# Design review: a nanobody against a Sphingomonadales AraC family transcriptional regulator

Target sequence: MRIEPEAVEAMRARSAIPRARRPWLPLLNAVLSLGEGRAELLRHSERAWASVTFSGSRHSIALAFSGAEAVAAGERFIAVLPEHEFAISRQLVADAAVTAVTHELLPEPRLTVEVEMLLLEEG

Starting nanobody: EVQLVESGGGVVQPGGSLRLSCAASGFTLSSYSMYWYRQAAGIERELIASISSGGSTQYVKSVKGRFTISRDNSENTMYLQMNSLRAEDTGLYYCATYRSNLRTGRVSDHWGQGTLVTVSS

Co-folded model of the target and the binder:
């Protein structure tokens, strides 16, 4: 069964996906750019996050850097991520942490980096 | 102009199957890693499957063994074969790619508008 484009828009309205902003799109662009365009995105998930004072989202991201030049980019990514000033419209990146690193040498150098990020909505 | 257009969504009963397509234009699909994302009711959004330019595939645990990502380079189209569908698979499915400029390190993202999958009895 195929669905026409206008039916897709009607279904979006009924699907209870109410967010006008999609901060994960510019976030992923910024993260991959921090990896100098040499990362493969392995995993990404976004979960709602709230405290008494703030609301936002928590993001789990896994990246792979394969080959010598990519591994070097991955090492720079790890070094700069915690202090990097992300510029994402209407979002504050309150935390960005590397939570795991795996380095494999065979069959080729490969660095896998897991990241957790906390984004807060700015009103 | 780069475009991604998803199709193949619909309504299916639990245990059923659907095949999603992502037709690409304005670039060669096989030169880039390609991704399927799912956005369920509420705010849960996740990357569920990917295929690299070299053909390597990755899946999240919730779909591994049930979903298969593939591509047809002659048609410049990526597919997601979804089997053994569950109510939890209901959502809007997007295809995406990230294209990098290796000289500058900058990355641009490209997304389709999505295709809706509803799994209901």

Numbering is sequential along each chain, not by an antibody scheme. The site comprises a target helix (Trp24 to Ser33), a loop (Glu36 to Ala39) and a strand (Glu40 to Ala48). The binder's CDR3 covers the helix and loop, while its Tyr35, Gln58 and framework meet the strand. All structures and binding outcomes are computational estimates, and none has been measured.

Each step is compared with the parent sequence, the best design up to that point.

## CDR1 at the strand, CDR3 at the helix and loop

Step 1 is p.Tyr35Phe + p.Gly105Asn. Tyr35 rests against target Leu41 and hydrogen-bonds to its backbone, while Gly105 grazes target Ser33, Glu36 and Gly37. Incorporating the pair is predicted to reduce affinity sharply. No reliable pose emerges, so the lost hydroxyl is only one possible cause.

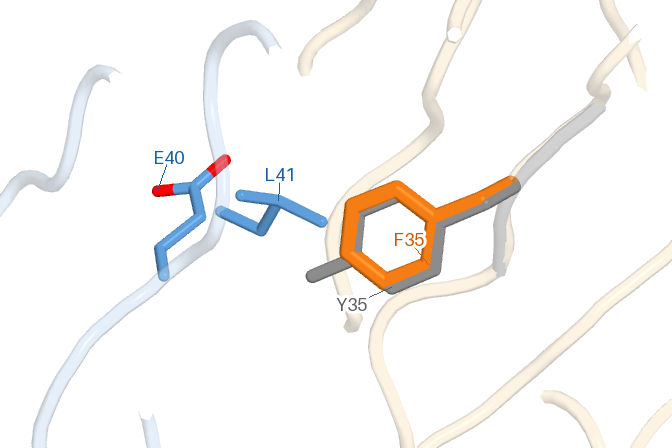
Binder p.Tyr35Phe is overlaid on the parent pose near target Glu40 and Leu41, with the old side chain gray, the new orange and the target blue. Each close-up shows one of several predicted models, with close polar atoms joined by dashes; the discussion ignores those that don't recur across predictions.

Step 2 is p.Ser100Arg + p.Val107Gln. Ser100 hydrogen-bonds to the target's Gly37 backbone, and Val107 lies against target Leu32 and Ser33. The predicted effect is strongly unfavorable for binding. The variant cannot be placed with confidence; the longer polar side chains may fit poorly here.

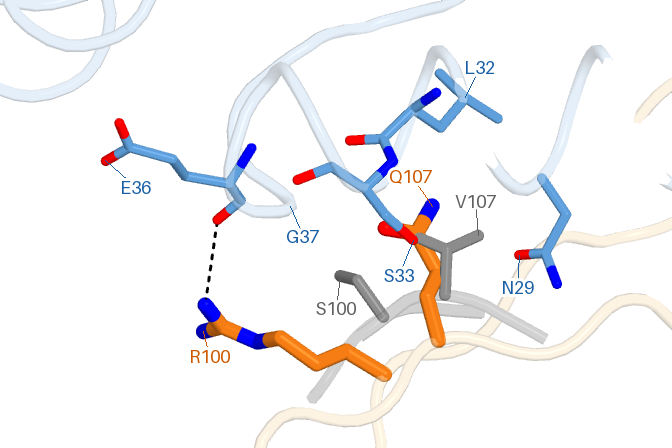
Binder p.Ser100Arg + p.Val107Gln appears with target Asn29, Leu32, Ser33 and Gly37.

Step 3, p.Tyr98Phe + p.Val107Pro, changes a ring touching target Leu28 and Leu32 and a valine whose backbone bonds to target Asn29 and Ser33. Binding-wise, the variant is modelled as about unchanged. In a shifted pose, Pro107 loses steady contact, while Phe98 adds target Leu25 and binder Gln58 bonds to the strand backbone. Gains and losses may cancel.

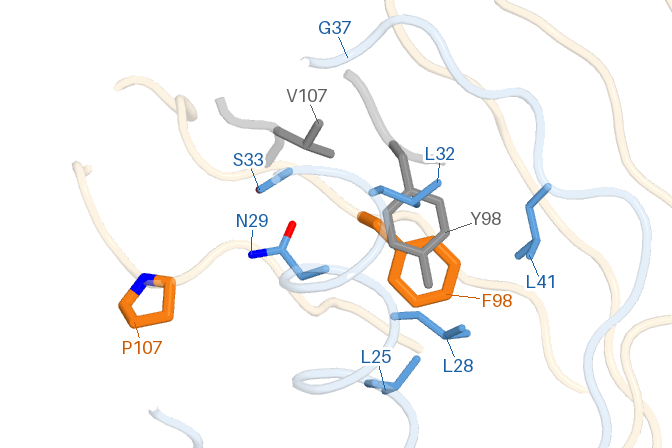
Binder p.Tyr98Phe + p.Val107Pro appears with target Leu25, Leu28, Leu32 and Ser33.

Step 4, p.Tyr35Trp + p.Ser100His, replaces the side chains that bond to the target backbone at Leu41 and Gly37. Incorporating both is expected to reduce affinity greatly. Crowding is plausible, but there is no dependable pose to confirm it.

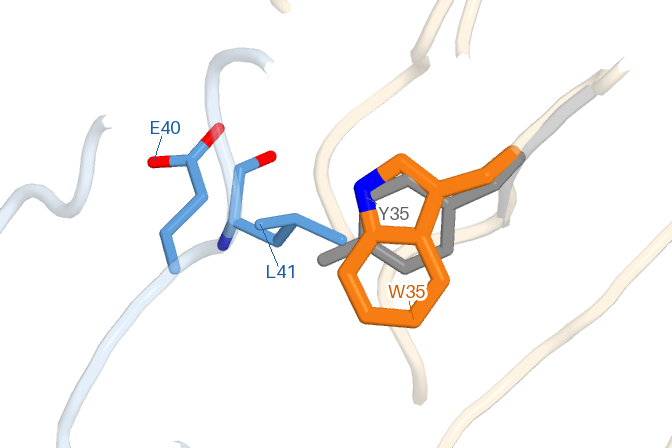
Binder p.Tyr35Trp is overlaid on the parent pose near target Glu40 and Leu41.

Step 5, p.Tyr98Phe + p.Gly105Leu, alters the ring on target Leu28 and Leu32 and the glycine skimming the target loop. The computed effect is favorable for binding, and this becomes the parent sequence. Phe98 adds target Leu41, Leu105 meets target Glu36, and binder Trp111 reaches target Leu28. A less polar ring probably suits these leucines, though neither edit is tested alone.

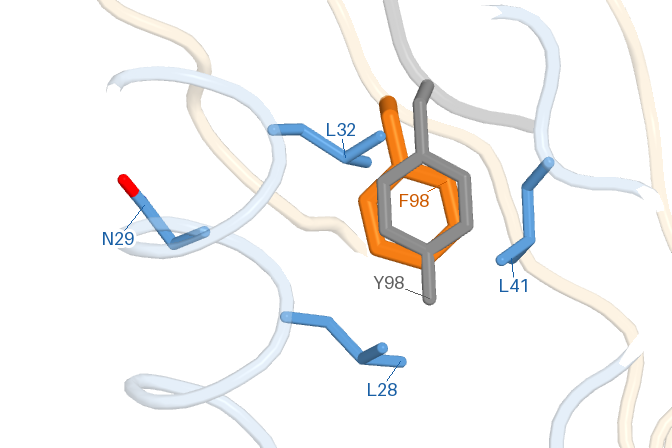
Binder p.Tyr98Phe appears with target Leu28, Asn29, Leu32 and Leu41.

## The strand edge and neighboring loop

Step 6 is p.Tyr35Arg + p.Val107Tyr, at residues touching target Leu41 and Leu32, respectively. Binding-wise, the variant is predicted to be impaired. Arg35 forms a salt bridge with target Glu40, and Tyr107 extends to target Gly37. However, the pose moves, breaking hydrogen bonds from binder Tyr37 to target His44 and binder Arg45 to target Glu46, which may outweigh the gains.

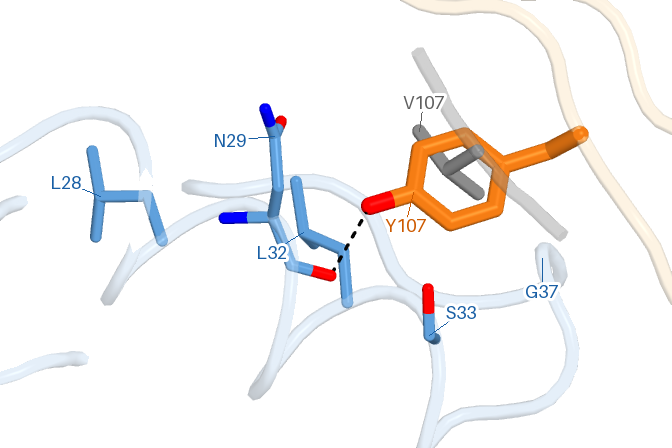
Binder p.Val107Tyr appears with target Asn29, Leu32, Ser33 and Gly37.

Step 7 is p.Gln58His + p.Leu105Tyr. Gln58, in CDR2, touches target Leu42, and Leu105 touches target Glu36. Incorporating these edits is not expected to alter affinity appreciably. Both contacts survive a shift in pose, and His58 adds a bond to the Leu42 backbone without evident benefit.

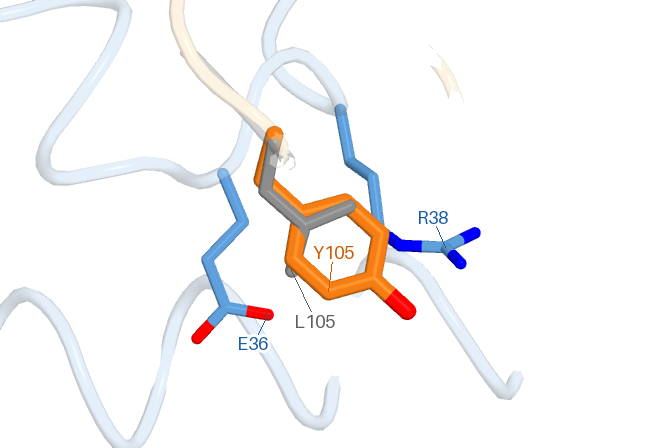
Binder p.Leu105Tyr appears with target Glu36 and Arg38.

Step 8, p.Tyr35Ile + p.Ser100Phe, edits the contacts with target Leu41 and Gly37. The modelled effect is neutral for binding. Ile35 scarcely reaches Leu41, while Phe100 spreads over target Glu36 and Gly37, perhaps compensating for packing lost elsewhere.

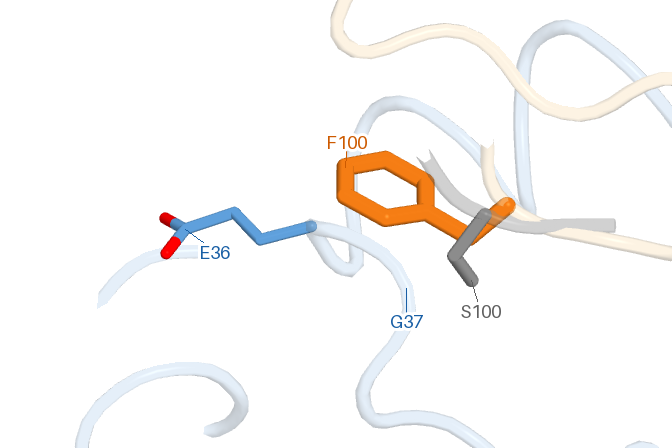
Binder p.Ser100Phe appears with target Glu36 and Gly37.

## CDR3 along the helix and loop

Step 9 is p.Leu105His + p.Asp109Met. Leu105 leans on target Glu36, and Asp109 hydrogen-bonds to target Asn29. Incorporating the pair is predicted to boost affinity, and both edits enter the parent sequence. Met109 lies across target Leu25, Leu28 and Asn29, while the His105 backbone bonds to target Ser33. A flexible nonpolar chain plausibly suits this leucine-rich face better than a carboxylate, although either edit could contribute.

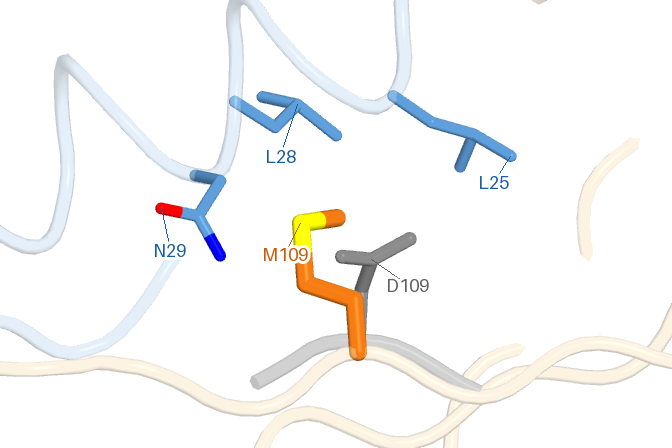
Binder p.Asp109Met appears with target Leu25, Leu28 and Asn29, the parent overlaid on the new pose.

Step 10 is p.His105Gly + p.Arg106Ile. His105 contacts target Ser33 and Glu36, whereas Arg106 only brushes Ser33. Binding-wise, the variant is computed to be essentially unchanged. Both new residues make only glancing contact, suggesting that the histidine is dispensable.

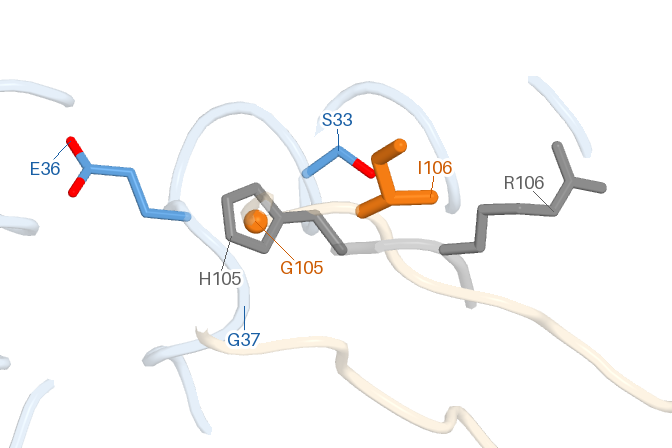
Binder p.His105Gly + p.Arg106Ile appears with target Ser33, Glu36 and Gly37.

Step 11, p.His105Gly + p.Val107Leu, removes the same histidine and enlarges the residue on target Leu32. The expected effect is very unfavorable for binding. Leu107 touches target Asn29 and Leu32, but Gly105 has no stable contact and binder Ser100 leaves target Gly37. Since step 10 tolerates the glycine, leucine is the likelier cause, perhaps by displacing CDR3.

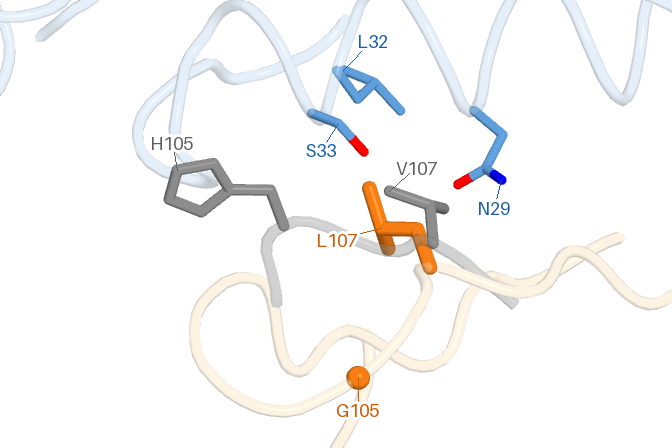
Binder p.His105Gly + p.Val107Leu appears with target Asn29, Leu32 and Ser33, the parent overlaid on the new pose.

Step 12 is p.Leu102Tyr + p.His105Tyr. Leu102 covers target Gly37 and Arg38, and His105 meets target Ser33 and Glu36. Binding-wise, the variant is modelled as impaired. The tyrosines retain the loop contacts, but the backbone bond from position 105 to Ser33 disappears. Two large rings may be awkward against this short loop.

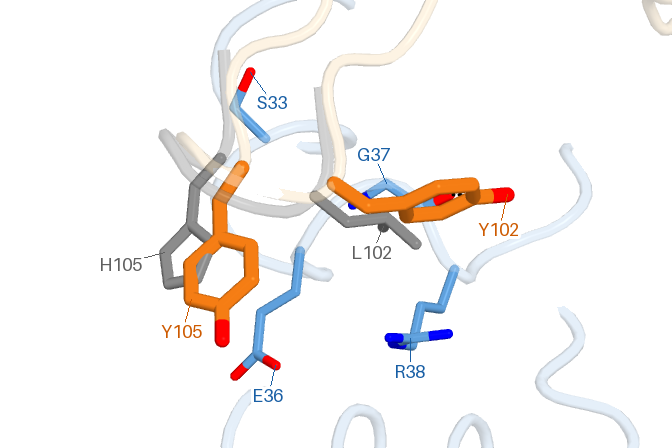
Binder p.Leu102Tyr + p.His105Tyr appears with target Ser33 and Glu36 to Arg38, the parent overlaid on the new pose.

Step 13, p.Gln58Ala + p.Leu102Tyr, changes the glutamine on target Leu42 and the leucine on target Gly37 and Arg38. Incorporating both is predicted to reduce affinity. Ala58 loses its contact, while Tyr102 keeps both partners. The shorter side chain may matter, but the tyrosine shared with step 12 is also suspect.

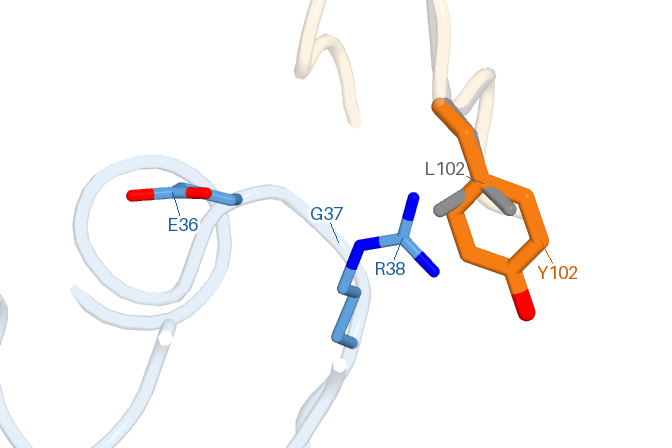
Binder p.Leu102Tyr appears with target Glu36 to Arg38, the parent overlaid on the new pose.

Step 14 is p.His105Gly + p.Ser108Val. His105 sits at target Ser33 and Glu36, and Ser108 just reaches target Asn29. The predicted effect is favorable for binding, making this the parent sequence. Gly105 forms a backbone-to-backbone hydrogen bond with target Gly37, while Val108 remains peripheral. Glycine brings no gain in steps 10 and 11, so the branched valine may help by shaping CDR3.

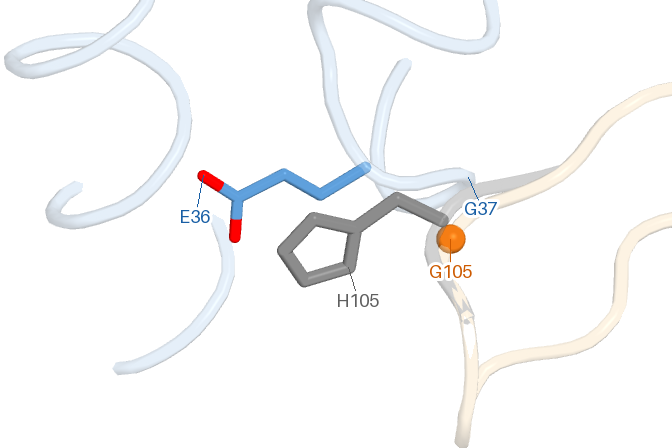
Binder p.His105Gly appears with target Glu36 and Gly37, the parent overlaid on the new pose.

## Around target Leu32 and Leu41

Step 15 is p.Phe98Leu + p.His110Glu. Phe98 now touches only target Leu32, and His110 has no consistent partner. Binding-wise, the variant is expected to be about unchanged. Leu98 keeps that contact and Glu110 stays unengaged, while binder Glu44 gains a salt bridge to target Arg14. Position 98 seems not to require a ring.

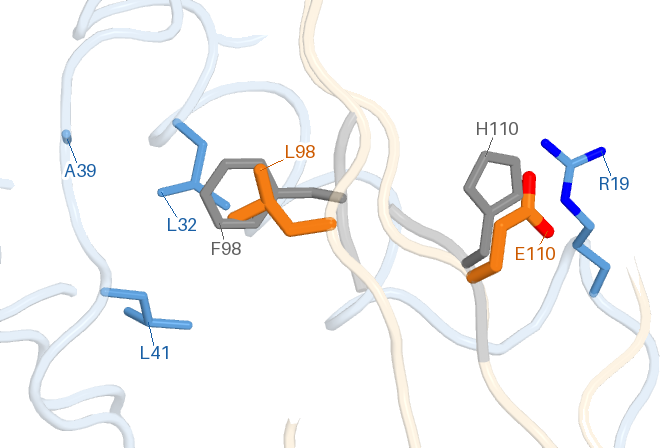
Binder p.Phe98Leu + p.His110Glu appears with target Arg19, Leu32, Ala39 and Leu41.

Step 16, p.Tyr35Trp + p.Arg106Asn, replaces the ring on target Leu41 and the arginine grazing target Ser33. Incorporating these edits is computed to reduce affinity severely. The new residues keep the same partners, but binder Leu102 leaves target Gly37 and the Met109 backbone loses its bond to target Asn29. These changes hardly explain so large a drop, though step 4 also casts suspicion on tryptophan.

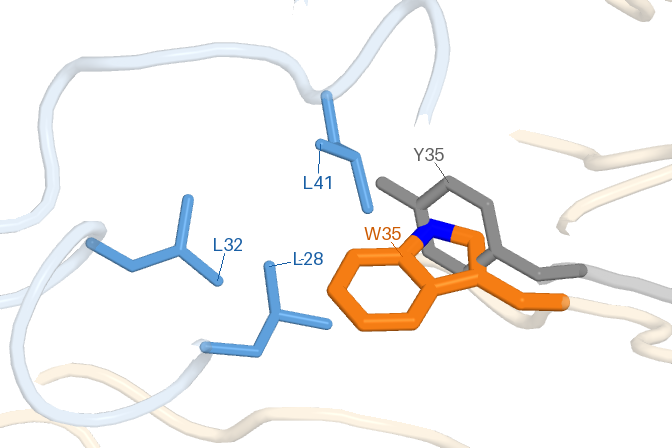
Binder p.Tyr35Trp appears with target Leu28, Leu32 and Leu41.

## The whole interface

The best design comes from step 14 and differs from the start by p.Tyr98Phe + p.Ser108Val + p.Asp109Met. Its predicted binding is far better than the start's, with moderate confidence in the modelled interface.

Final sequence: EVQLVESGGGVVQPGGSLRLSCAASGFTLSSYSMYWYRQAAGIERELIASISSGGSTQYVKSVKGRFTISRDNSENTMYLQMNSLRAEDTGLYYCATFRSNLRTGRVVMHWGQGTLVTVSS

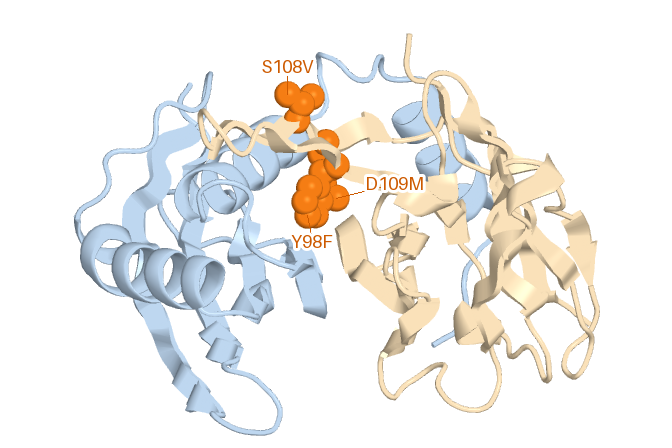
The final complex shows the target pale blue, the binder pale orange and side chains differing from the start as orange spheres.

On the target helix, the predictions favor nonpolar binder side chains: Phe or Leu at 98, Val107, Met109 and Trp111. At the target loop they favor Leu102, with Gly105 accompanied by Val108. Along the strand, binder Tyr35 covers target Leu41, Tyr37 bonds to target His44, and the backbones of binder Glu44, Arg45 and Leu47 pair with the target's. These framework residues, like Trp111, are never edited, so their importance is inferred from contacts.

The predictions argue against Trp at 35, Tyr at 102 and side chains larger than valine at 107, and against trading strand hydrogen bonds for a salt bridge. Every step pairs edits, so each single-position preference remains an inference.